# Nanobody mutations against a DUF4160 domain-containing protein

The site on this DUF4160 domain-containing protein from Bacteroidota mixes oily side chains with glutamines and glutamates, spread over helical surface and adjoining loops. A binder has to cover the nonpolar patches without leaving the polar groups stranded away from water. All structures and outcomes here come from computation, with no affinity measured.

Target sequence: MPKLLIYRAVWIFTIFGTDIFENRMHIHVGRKGTEKLCKIWLEPTVEIAKPGELSTSEQREVLQITELYKERLIQQWQQFLTGQKIEIIKVN

Starting nanobody (VHH): QVQLVESGGGLVQPGRSLRLSCAASGYISRIYLMAWYRQAPGKQRELVASILRNGYAYYADSVKGRFTISRDNGKNTVYLQMNSLKPEDTAVYYCNVGKAKYWGQGTQVTVSS

Predicted complex (target, then binder):
Amino acid sequence: MPKLLIYRAVWIFTIFGTDIFENRMHIHVGRKGTEKLCKIWLEPTVEIAKPGELSTSEQREVLQITELYKERLIQQWQQFLTGQKIEIIKVN
Amino acid sequence: QVQLVESGGGLVQPGRSLRLSCAASGYISRIYLMAWYRQAPGKQRELVASILRNGYAYYADSVKGRFTISRDNGKNTVYLQMNSLKPEDTAVYYCNVGKAKYWGQGTQVTVSS
């Protein structure tokens, strides 16, 4: 489960390995120890698929970060699928 | 199980174009990514381009602007349009579907004057 982006040292954006068989590119977001992660679609638009344990204000915040870094997150998805090294994006 | 058949390679002069095709068959209902790799003699296989089911494409720096990847999801076929070919593009080209164990025999591309 590669980490793609760490926001404010708290929010971890990840890809799950089994996600490569879904027809729609997405990511999972949560704090360390979160059991039900927030699922966010990257295509065709950035939007919440499942809120998980995130509050509405937390969802809005991580959506803004996801939208800002959308192109880089998509590139990391392709790097994951092709076995390339992924450099983690750190955002303050 | 997925079977991959590459075609379209050949011998061409520098500056010319080739179009590669790869048809995937077998258990293929969930092909999210299709990709082209190449391997020149004495070198490791390298990623050339990849394309997701939704059309998002990635290109290696060495081919960006010269090569275009596309796919036909209805035929589970990926294409590589190679323009402005250079001798350093000489390699065996392989397609892949995001699973490292599924490789075809490849198609030879030779760029020589």
């Amino acid at each position: 489960m590669p980490k793609l982006l760490i926001y404010r040292a708290v929010w971890i954006f990840t890809i799950f390995g089994t996600d490569i068989f879904e027809n729609r590119m997405h990511i999972h977001v949560g704090r360390k120890g979160t059991e039900k992660l927030c699922k966010i679609w990257l295509e065709p638009t950035v939007e919440i698929a499942k809120p998980g344990e995130l509050s509405t204000s937390e969802q809005r915040e991580v959506l803004q970060i996801t939208e800002l870094y959308k192109e880089r997150l998509i590139q990391q998805w392709q790097q994951f699928l092709t076995g390339q090294k992924i450099e983690i994006i750190k955002v303050n | 199980q997925v079977q991959l058949v590459e075609s379209g390679g050949g011998l061409v002069q520098p500056g010319r174009s080739l179009r590669l095709s790869c048809a995937a068959s077998g258990y293929i209902s969930r092909i999210y990514l299709m990709a082209w790799y190449r391997q020149a003699p004495g070198k490791q296989r390298e990623l050339v381009a990849s394309i997701l089911r939704n059309g998002y494409a990635y290109y290696a720096d060495s081919v960006k602007g010269r090569f275009t990847i596309s796919r036909d999801n209805g035929k589970n076929t990926v294409y590589l349009q190679m323009n402005s070919l250079k001798p350093e593009d000489t390699a065996v080209y392989y397609c892949n579907v995001g699973k490292a164990k599924y490789w075809g025999q490849g198609t030879q591309v030779t760029v020589s004057s």

Numbering is sequential along each chain, rather than by an antibody scheme. Every mutation is in the binder, and each round is compared with the baseline, the best design up to that point.

## Round 1: Leu33Asp, Leu52Gln, Tyr58Trp

Leu33Asp, Leu52Gln and Tyr58Trp receive a predicted verdict of loss. In the baseline, CDR1 Leu33 lies against the target's Leu81 and Thr82, CDR2 Leu52 meets its Met25 and Gln78, and CDR2 Tyr58 is peripheral. The variant cannot be placed reliably, plausibly because two nonpolar contacts turn polar.

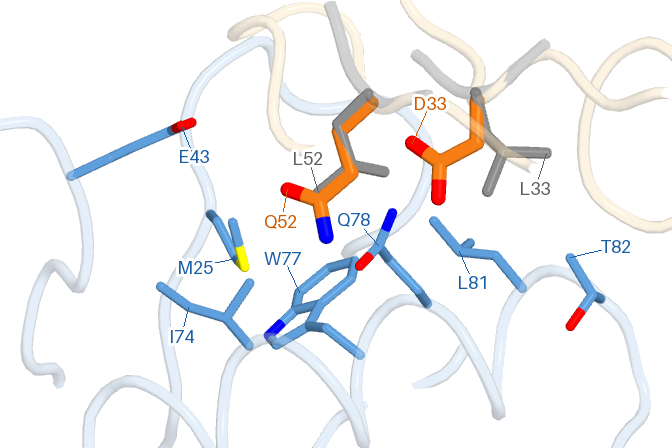
Leu33Asp and Leu52Gln, overlaid on the earlier pose near target Met25, Gln78, Leu81 and Thr82, with old side chains gray, new ones orange and target residues blue. Only one of the repeated predictions is pictured each time, with dashes for its possible hydrogen bonds; a bond that most other predictions lack is treated as absent in the text.

## Round 2: Ser50Glu, Tyr58Ile

Ser50Glu with Tyr58Ile, versus the baseline: predicted weaker. Both CDR2 residues originally graze the target's Gln78, and Ser50 also skims its Thr82. No dependable pose emerges. A longer, charged glutamate may not fit where serine sits, though isoleucine could share the blame.

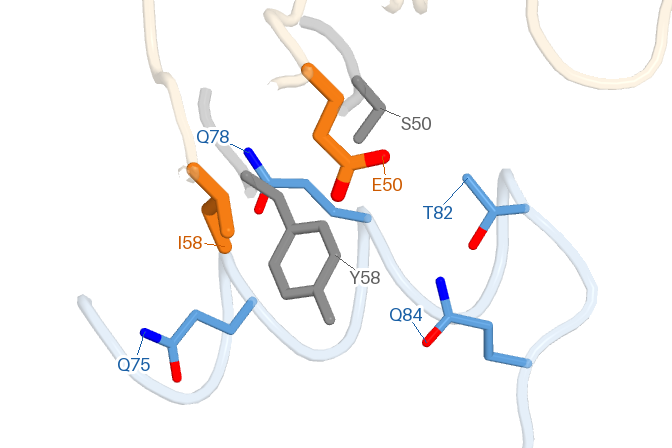
Tyr58Ile and Ser50Glu beside target Gln75, Gln78, Thr82 and Gln84.

## Round 3: Tyr58Leu, Gly98Asn

If Tyr58Leu and Gly98Asn are introduced, predicted binding stays about the same. Leu58 settles against the target's Gln75 and Gln78, which tyrosine only brushed. In CDR3, position 98 trades a faint contact with target Leu81 for one with Ile20. The closer packing brings no net benefit, so the baseline stands.

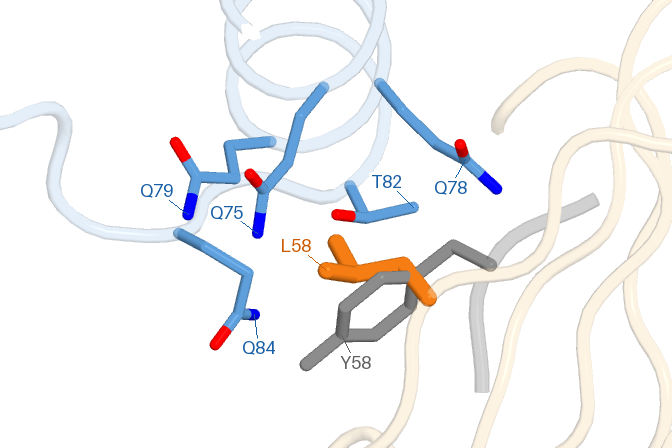
Tyr58Leu beside target Gln75, Gln78 and Gln84.

## Round 4: Leu33Tyr, Lys99Tyr

For Leu33Tyr with Lys99Tyr, the computed verdict is a loss. CDR3 Lys99 only grazes the target's Ile20, whereas Leu33 sits against its Leu81 and Thr82. The variant's position is uncertain, perhaps because a rigid ring crowds the space that leucine fills.

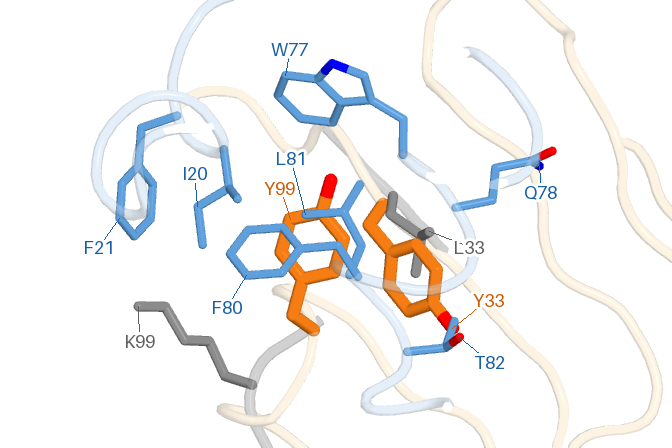
Lys99Tyr and Leu33Tyr, overlaid on the earlier pose near target Ile20, Leu81 and Thr82.

## Round 5: Leu33Val, Ser50Trp, Asn54Gly

Against the baseline, Leu33Val, Ser50Trp and Asn54Gly are predicted weaker. Valine shortens the side chain facing target Leu81, tryptophan adds bulk near target Gln78, and glycine removes the amide that bonds CDR2 Asn54 to target Glu43. Without a trustworthy pose, these effects cannot be separated.

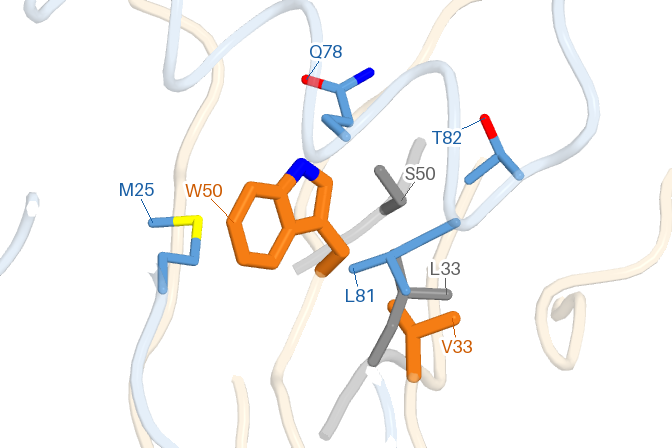
Ser50Trp and Leu33Val near target Met25, Gln78, Leu81 and Thr82.

## Round 6: Tyr32Gly, Arg53Lys, Tyr56Thr

With Tyr32Gly, Arg53Lys and Tyr56Thr, binding is expected to weaken. CDR1 Tyr32 covers the target's Asn23, Met25, Trp77 and Leu81, and hydrogen-bonds to its Glu43 and Met25 backbone. In CDR2, Tyr56 rests on target Ile74, while Arg53 is marginal. Removing both rings probably strips too much surface, and no convincing complex results.

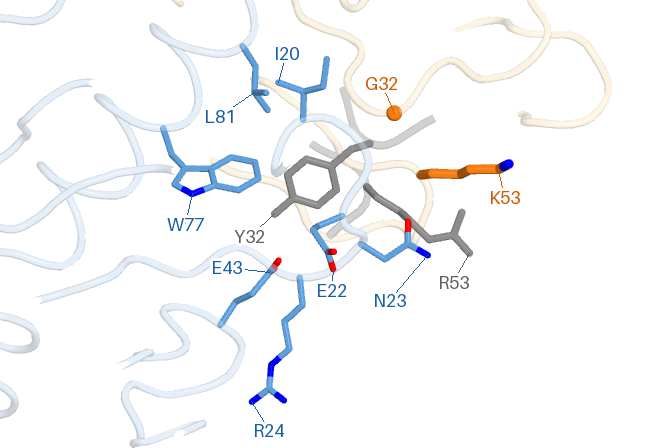
Tyr32Gly and Arg53Lys near target Asn23, Glu43, Trp77 and Leu81.

## Round 7: Tyr56Arg, Tyr58Glu

The predicted verdict on Tyr56Arg with Tyr58Glu is a gain. Arg56 retains tyrosine's packing on target Ile74 and its backbone hydrogen bond to target Gln78. It adds a further hydrogen bond to Gln78 and a salt bridge with the target's Glu71. Glu58 now leans on Gln78 too.

Arginine's long stem and charged tip seem suited to this partly oily, partly polar helix, although neither mutation is tested alone. Both enter the baseline.

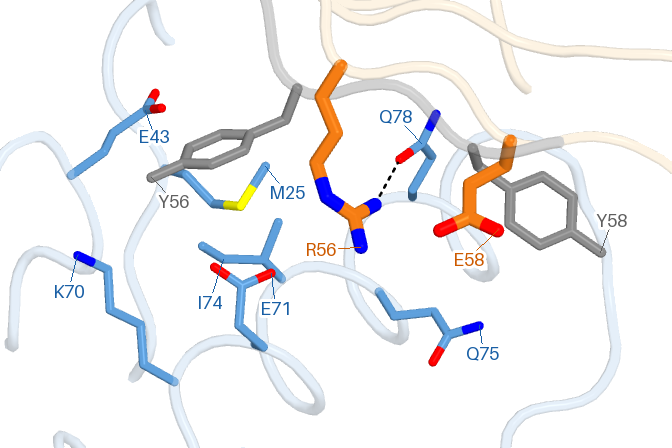
Tyr56Arg and Tyr58Glu beside target Glu71, Ile74, Gln75 and Gln78.

## Round 8: Arg53Tyr, Arg56Ser

Arg53Tyr with Arg56Ser, versus the updated baseline: predicted weaker. Position 53 loses the hydrogen bond it now makes to target Asn23. Ser56 only skims target Gln78, apparently too short to reach Glu71 or Ile74. New packing between binder Tyr102 and target Phe21 does not compensate.

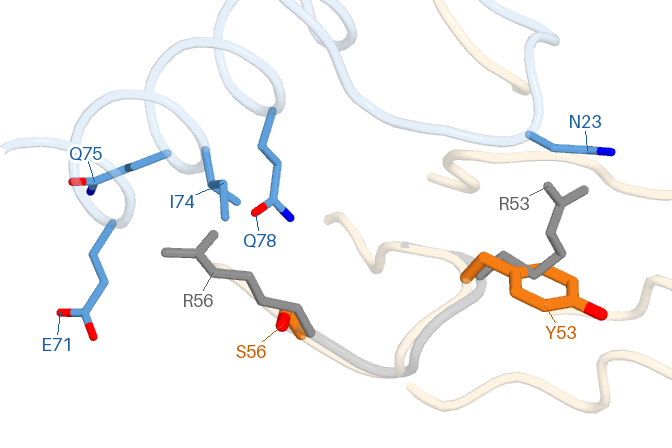
Arg56Ser and Arg53Tyr near target Asn23, Glu71, Ile74 and Gln78.

## Round 9: Arg56Thr, Glu58Tyr

If Arg56Thr and Glu58Tyr are introduced, predicted binding weakens sharply, and the pose becomes unreliable. Position 58 merely regains its starting residue, while threonine offers neither arginine's charge for target Glu71 nor its reach toward Ile74. That makes position 56 the likelier cause.

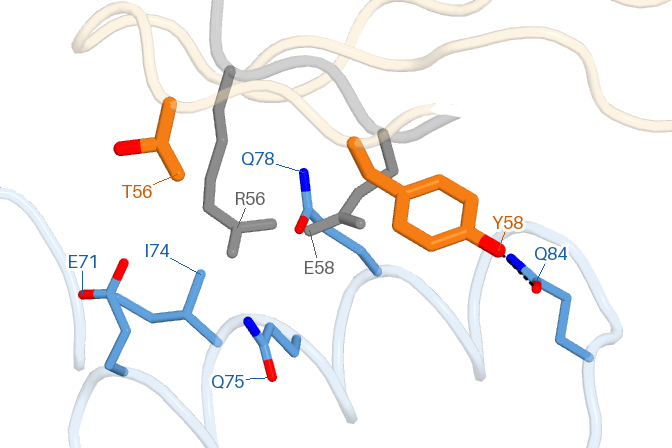
Arg56Thr and Glu58Tyr near target Glu71, Ile74, Gln75 and Gln78.

## Round 10: Lys99Arg, Ala100Gly, Lys101Ala

Lys99Arg, Ala100Gly and Lys101Ala register as a large predicted loss. In this baseline, Lys99 lies against the target's Phe80 and Leu81 and forms a backbone-to-backbone hydrogen bond with Leu81. Its two CDR3 neighbors make no lasting contact. The variant has no credible pose; glycine might loosen the loop, but the contacts do not settle the cause.

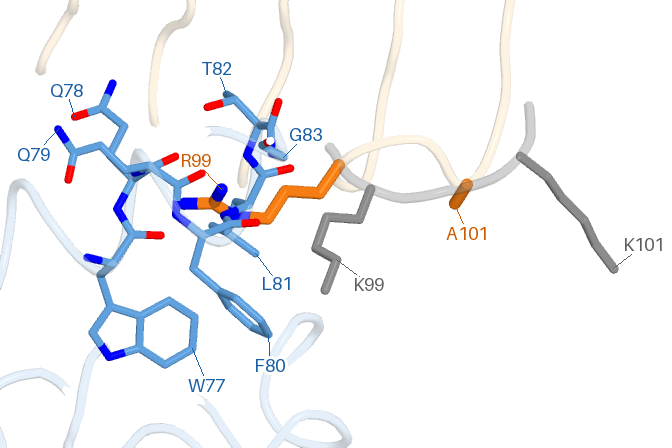
Lys99Arg and Lys101Ala, overlaid on the earlier pose near target Phe80 and Leu81.

## Round 11: Arg53Phe, Asn54Thr, Gly98Ala

Arg53Phe, Asn54Thr and Gly98Ala are predicted equivalent to the baseline and are not kept. Positions 53 and 54 give up hydrogen bonds to target Asn23 and Glu43, and position 98 loses its light touch on target Leu81. Binder Tyr32 gains packing against Glu43. The two bonds appear dispensable, perhaps because water can replace them.

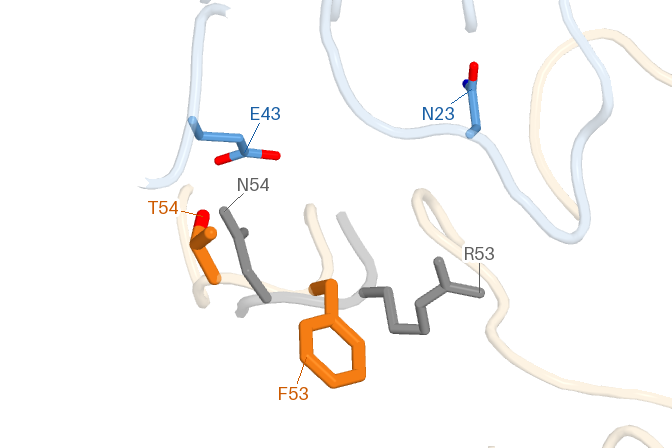
Arg53Phe and Asn54Thr beside target Asn23 and Glu43.

## Round 12: Ile31Val, Arg53Leu

With Ile31Val and Arg53Leu, expected binding is essentially unchanged. CDR1 position 31 has no persistent target contact with either side chain. Leu53 brushes target Asn23 without arginine's hydrogen bond, again suggesting that this bond matters little. The baseline stays.

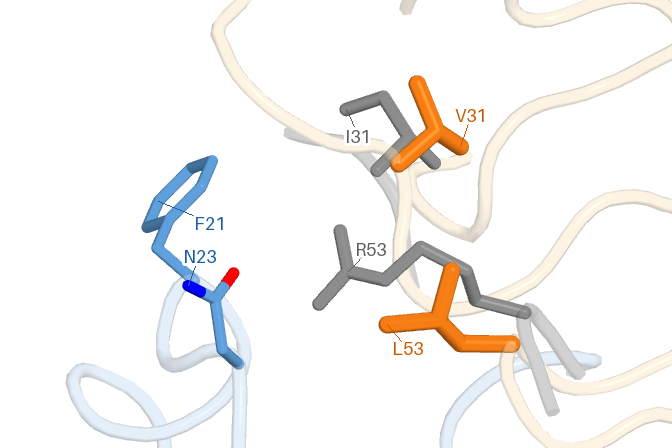
Arg53Leu and Ile31Val near target Phe21 and Asn23.

## Round 13: Ile51Thr, Arg56His

Ile51Thr with Arg56His comes out as a predicted loss. CDR2 position 51 grazes target Gln78 before and after. His56, shorter and mostly uncharged, loses the salt bridge to target Glu71, the packing on Ile74 and the hydrogen bonds to Gln78. This probably outweighs binder Tyr32's added contact with target Glu43.

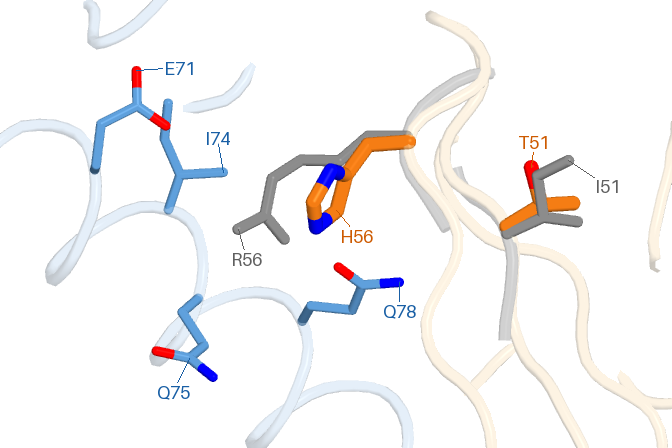
Arg56His and Ile51Thr near target Glu71, Ile74 and Gln78.

## Round 14: Leu33Lys, Leu52Phe, Arg53Lys

Leu33Lys, Leu52Phe and Arg53Lys, versus the baseline: predicted much weaker. Lys33 brings charge to where leucine meets target Gln78, Leu81 and Thr82, and Phe52 adds bulk by target Met25. No reliable pose is found. Since position 53 tolerates other replacements, the lost leucines are the stronger suspects.

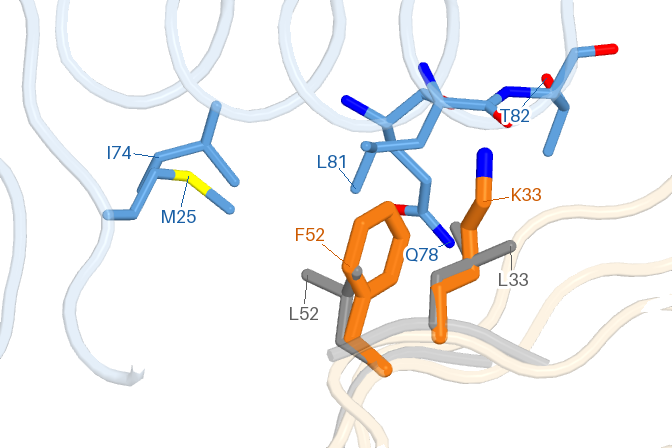
Leu33Lys and Leu52Phe, overlaid on the earlier pose near target Met25, Gln78, Leu81 and Thr82.

## Round 15: Arg56Pro, Gly98Ala

If Arg56Pro and Gly98Ala are introduced, binding is predicted to weaken, with no clear placement on the target. Gly98Ala also appears in the neutral round 11, which points toward proline. It removes the side chain that reaches target Glu71 and may distort the backbone that bonds to target Gln78.

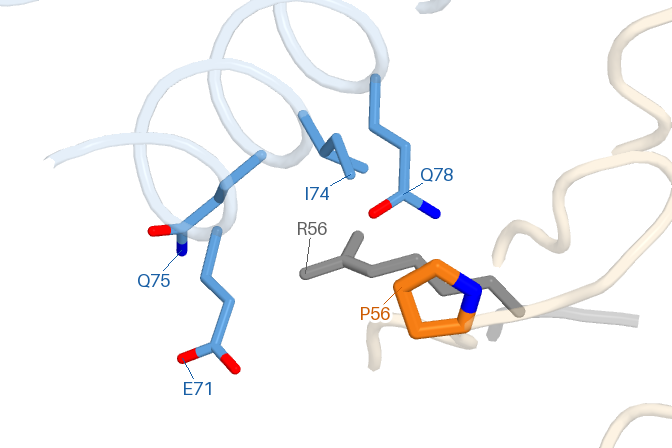
Arg56Pro near target Glu71, Ile74, Gln75 and Gln78.

## Round 16: Arg30Phe, Tyr32Phe, Leu33Asp

The computed verdict on Arg30Phe, Tyr32Phe and Leu33Asp, all in CDR1, is a large loss. Baseline Arg30 only brushes target Phe21. Phe32 lacks the hydroxyl that can bond to target Glu43, and Asp33 brings charge toward target Leu81. The pose is unresolved, but burying a carboxylate is a plausible cost, as in round 1.

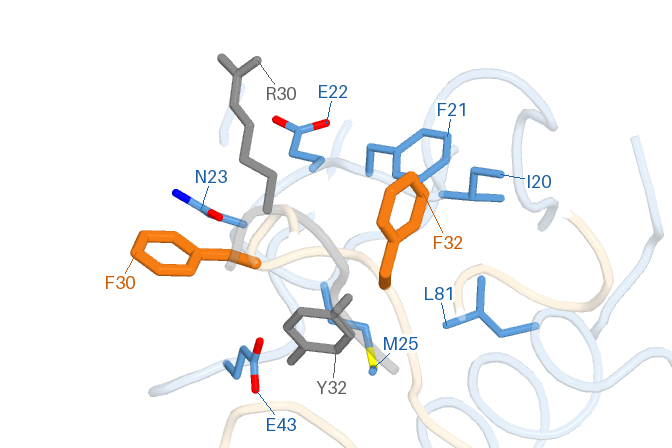
Tyr32Phe and Arg30Phe, overlaid on the earlier pose near target Phe21, Asn23, Met25 and Glu43.

## Round 17: Tyr32Leu, Asn54Ser, Lys101Ala

Against the baseline, Tyr32Leu, Asn54Ser and Lys101Ala are predicted much stronger. Leu32 keeps contact with the target's Met25 and Leu81, picks up its Trp77, and lets go of Asn23 and Glu43. Ser54 also gives up a hydrogen bond to Glu43, and position 101 remains without steady contact.

Leucine may fit this hydrophobic cluster better than a ring with a polar tip, though no variant isolates its effect. All three mutations join the baseline.

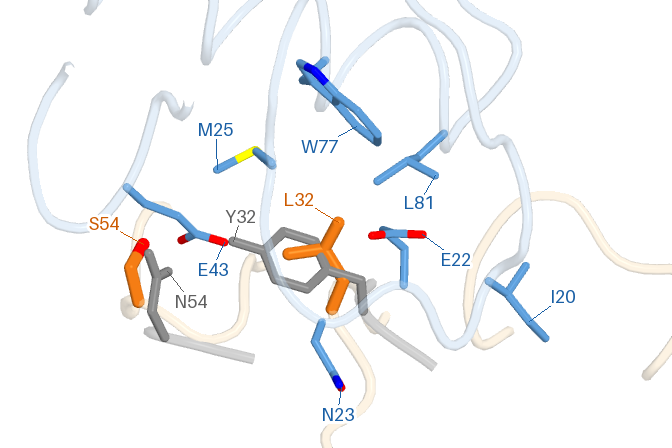
Tyr32Leu and Asn54Ser near target Met25, Glu43, Trp77 and Leu81.

## Round 18: Leu52Gln, Arg56Leu

With Leu52Gln and Arg56Leu, predicted binding falls steeply. In this baseline, Arg56 rests on target Gln75 and hydrogen-bonds to Gln78, without the earlier salt bridge. Leucine's side chain cannot hydrogen-bond, while Gln52 puts an amide by target Met25. Both swaps seem to mismatch their surroundings, and the complex cannot be modelled with confidence.

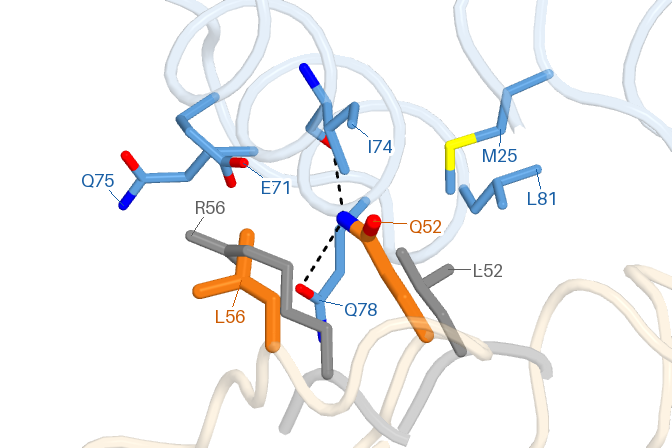
Leu52Gln and Arg56Leu near target Met25, Gln75 and Gln78.

## The resulting design

The best design overall comes from round 17 and carries Tyr32Leu, Asn54Ser, Tyr56Arg, Tyr58Glu and Lys101Ala. It is predicted to bind far better than the start, with moderate confidence in the modelled interface.

Final sequence: QVQLVESGGGLVQPGRSLRLSCAASGYISRILLMAWYRQAPGKQRELVASILRSGRAEYADSVKGRFTISRDNGKNTVYLQMNSLKPEDTAVYYCNVGKAAYWGQGTQVTVSS

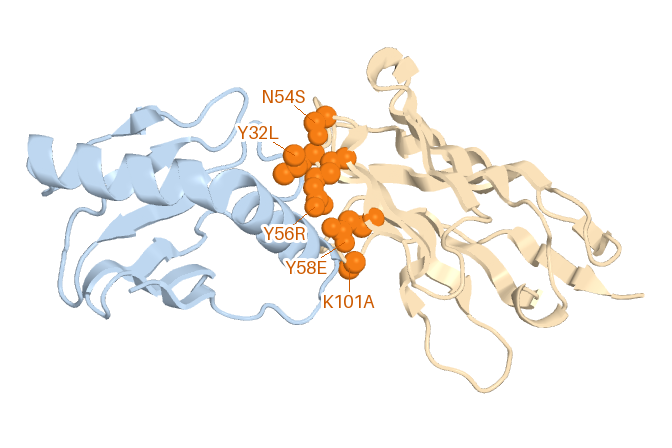
The whole final complex, with the target pale blue, the binder pale orange and side chains that differ from the start as orange spheres.

## What this target wants from a binder

The predictions favor medium-sized aliphatic side chains over the target's Met25, Trp77, Leu81 and Thr82, supplied by binder Leu32, Leu33 and Leu52. In the framework, binder Leu47 adds packing on target Thr82 and Gln84, and Tyr37 bonds to the Thr82 backbone; neither is varied here.

Around target Gln78, they favor polar partners: a small serine at binder position 50, a long, hydrogen-bonding arginine at 56, and glutamate alongside at 58. Arginine's value seems to extend beyond the Glu71 salt bridge, which the final model lacks. Binder positions 31, 53, 54 and 98 look more permissive, although Arg53 ends up bonding to target Asn23 and forming a salt bridge with Glu43.

The predictions disfavor replacing Leu33 or Leu52, enlarging Ser50, reducing position 32 to glycine, swapping Arg56 for a shorter or nonpolar residue, and remodelling positions 99 and 100. Each warning rests on combined mutations, so it is an inference about that position.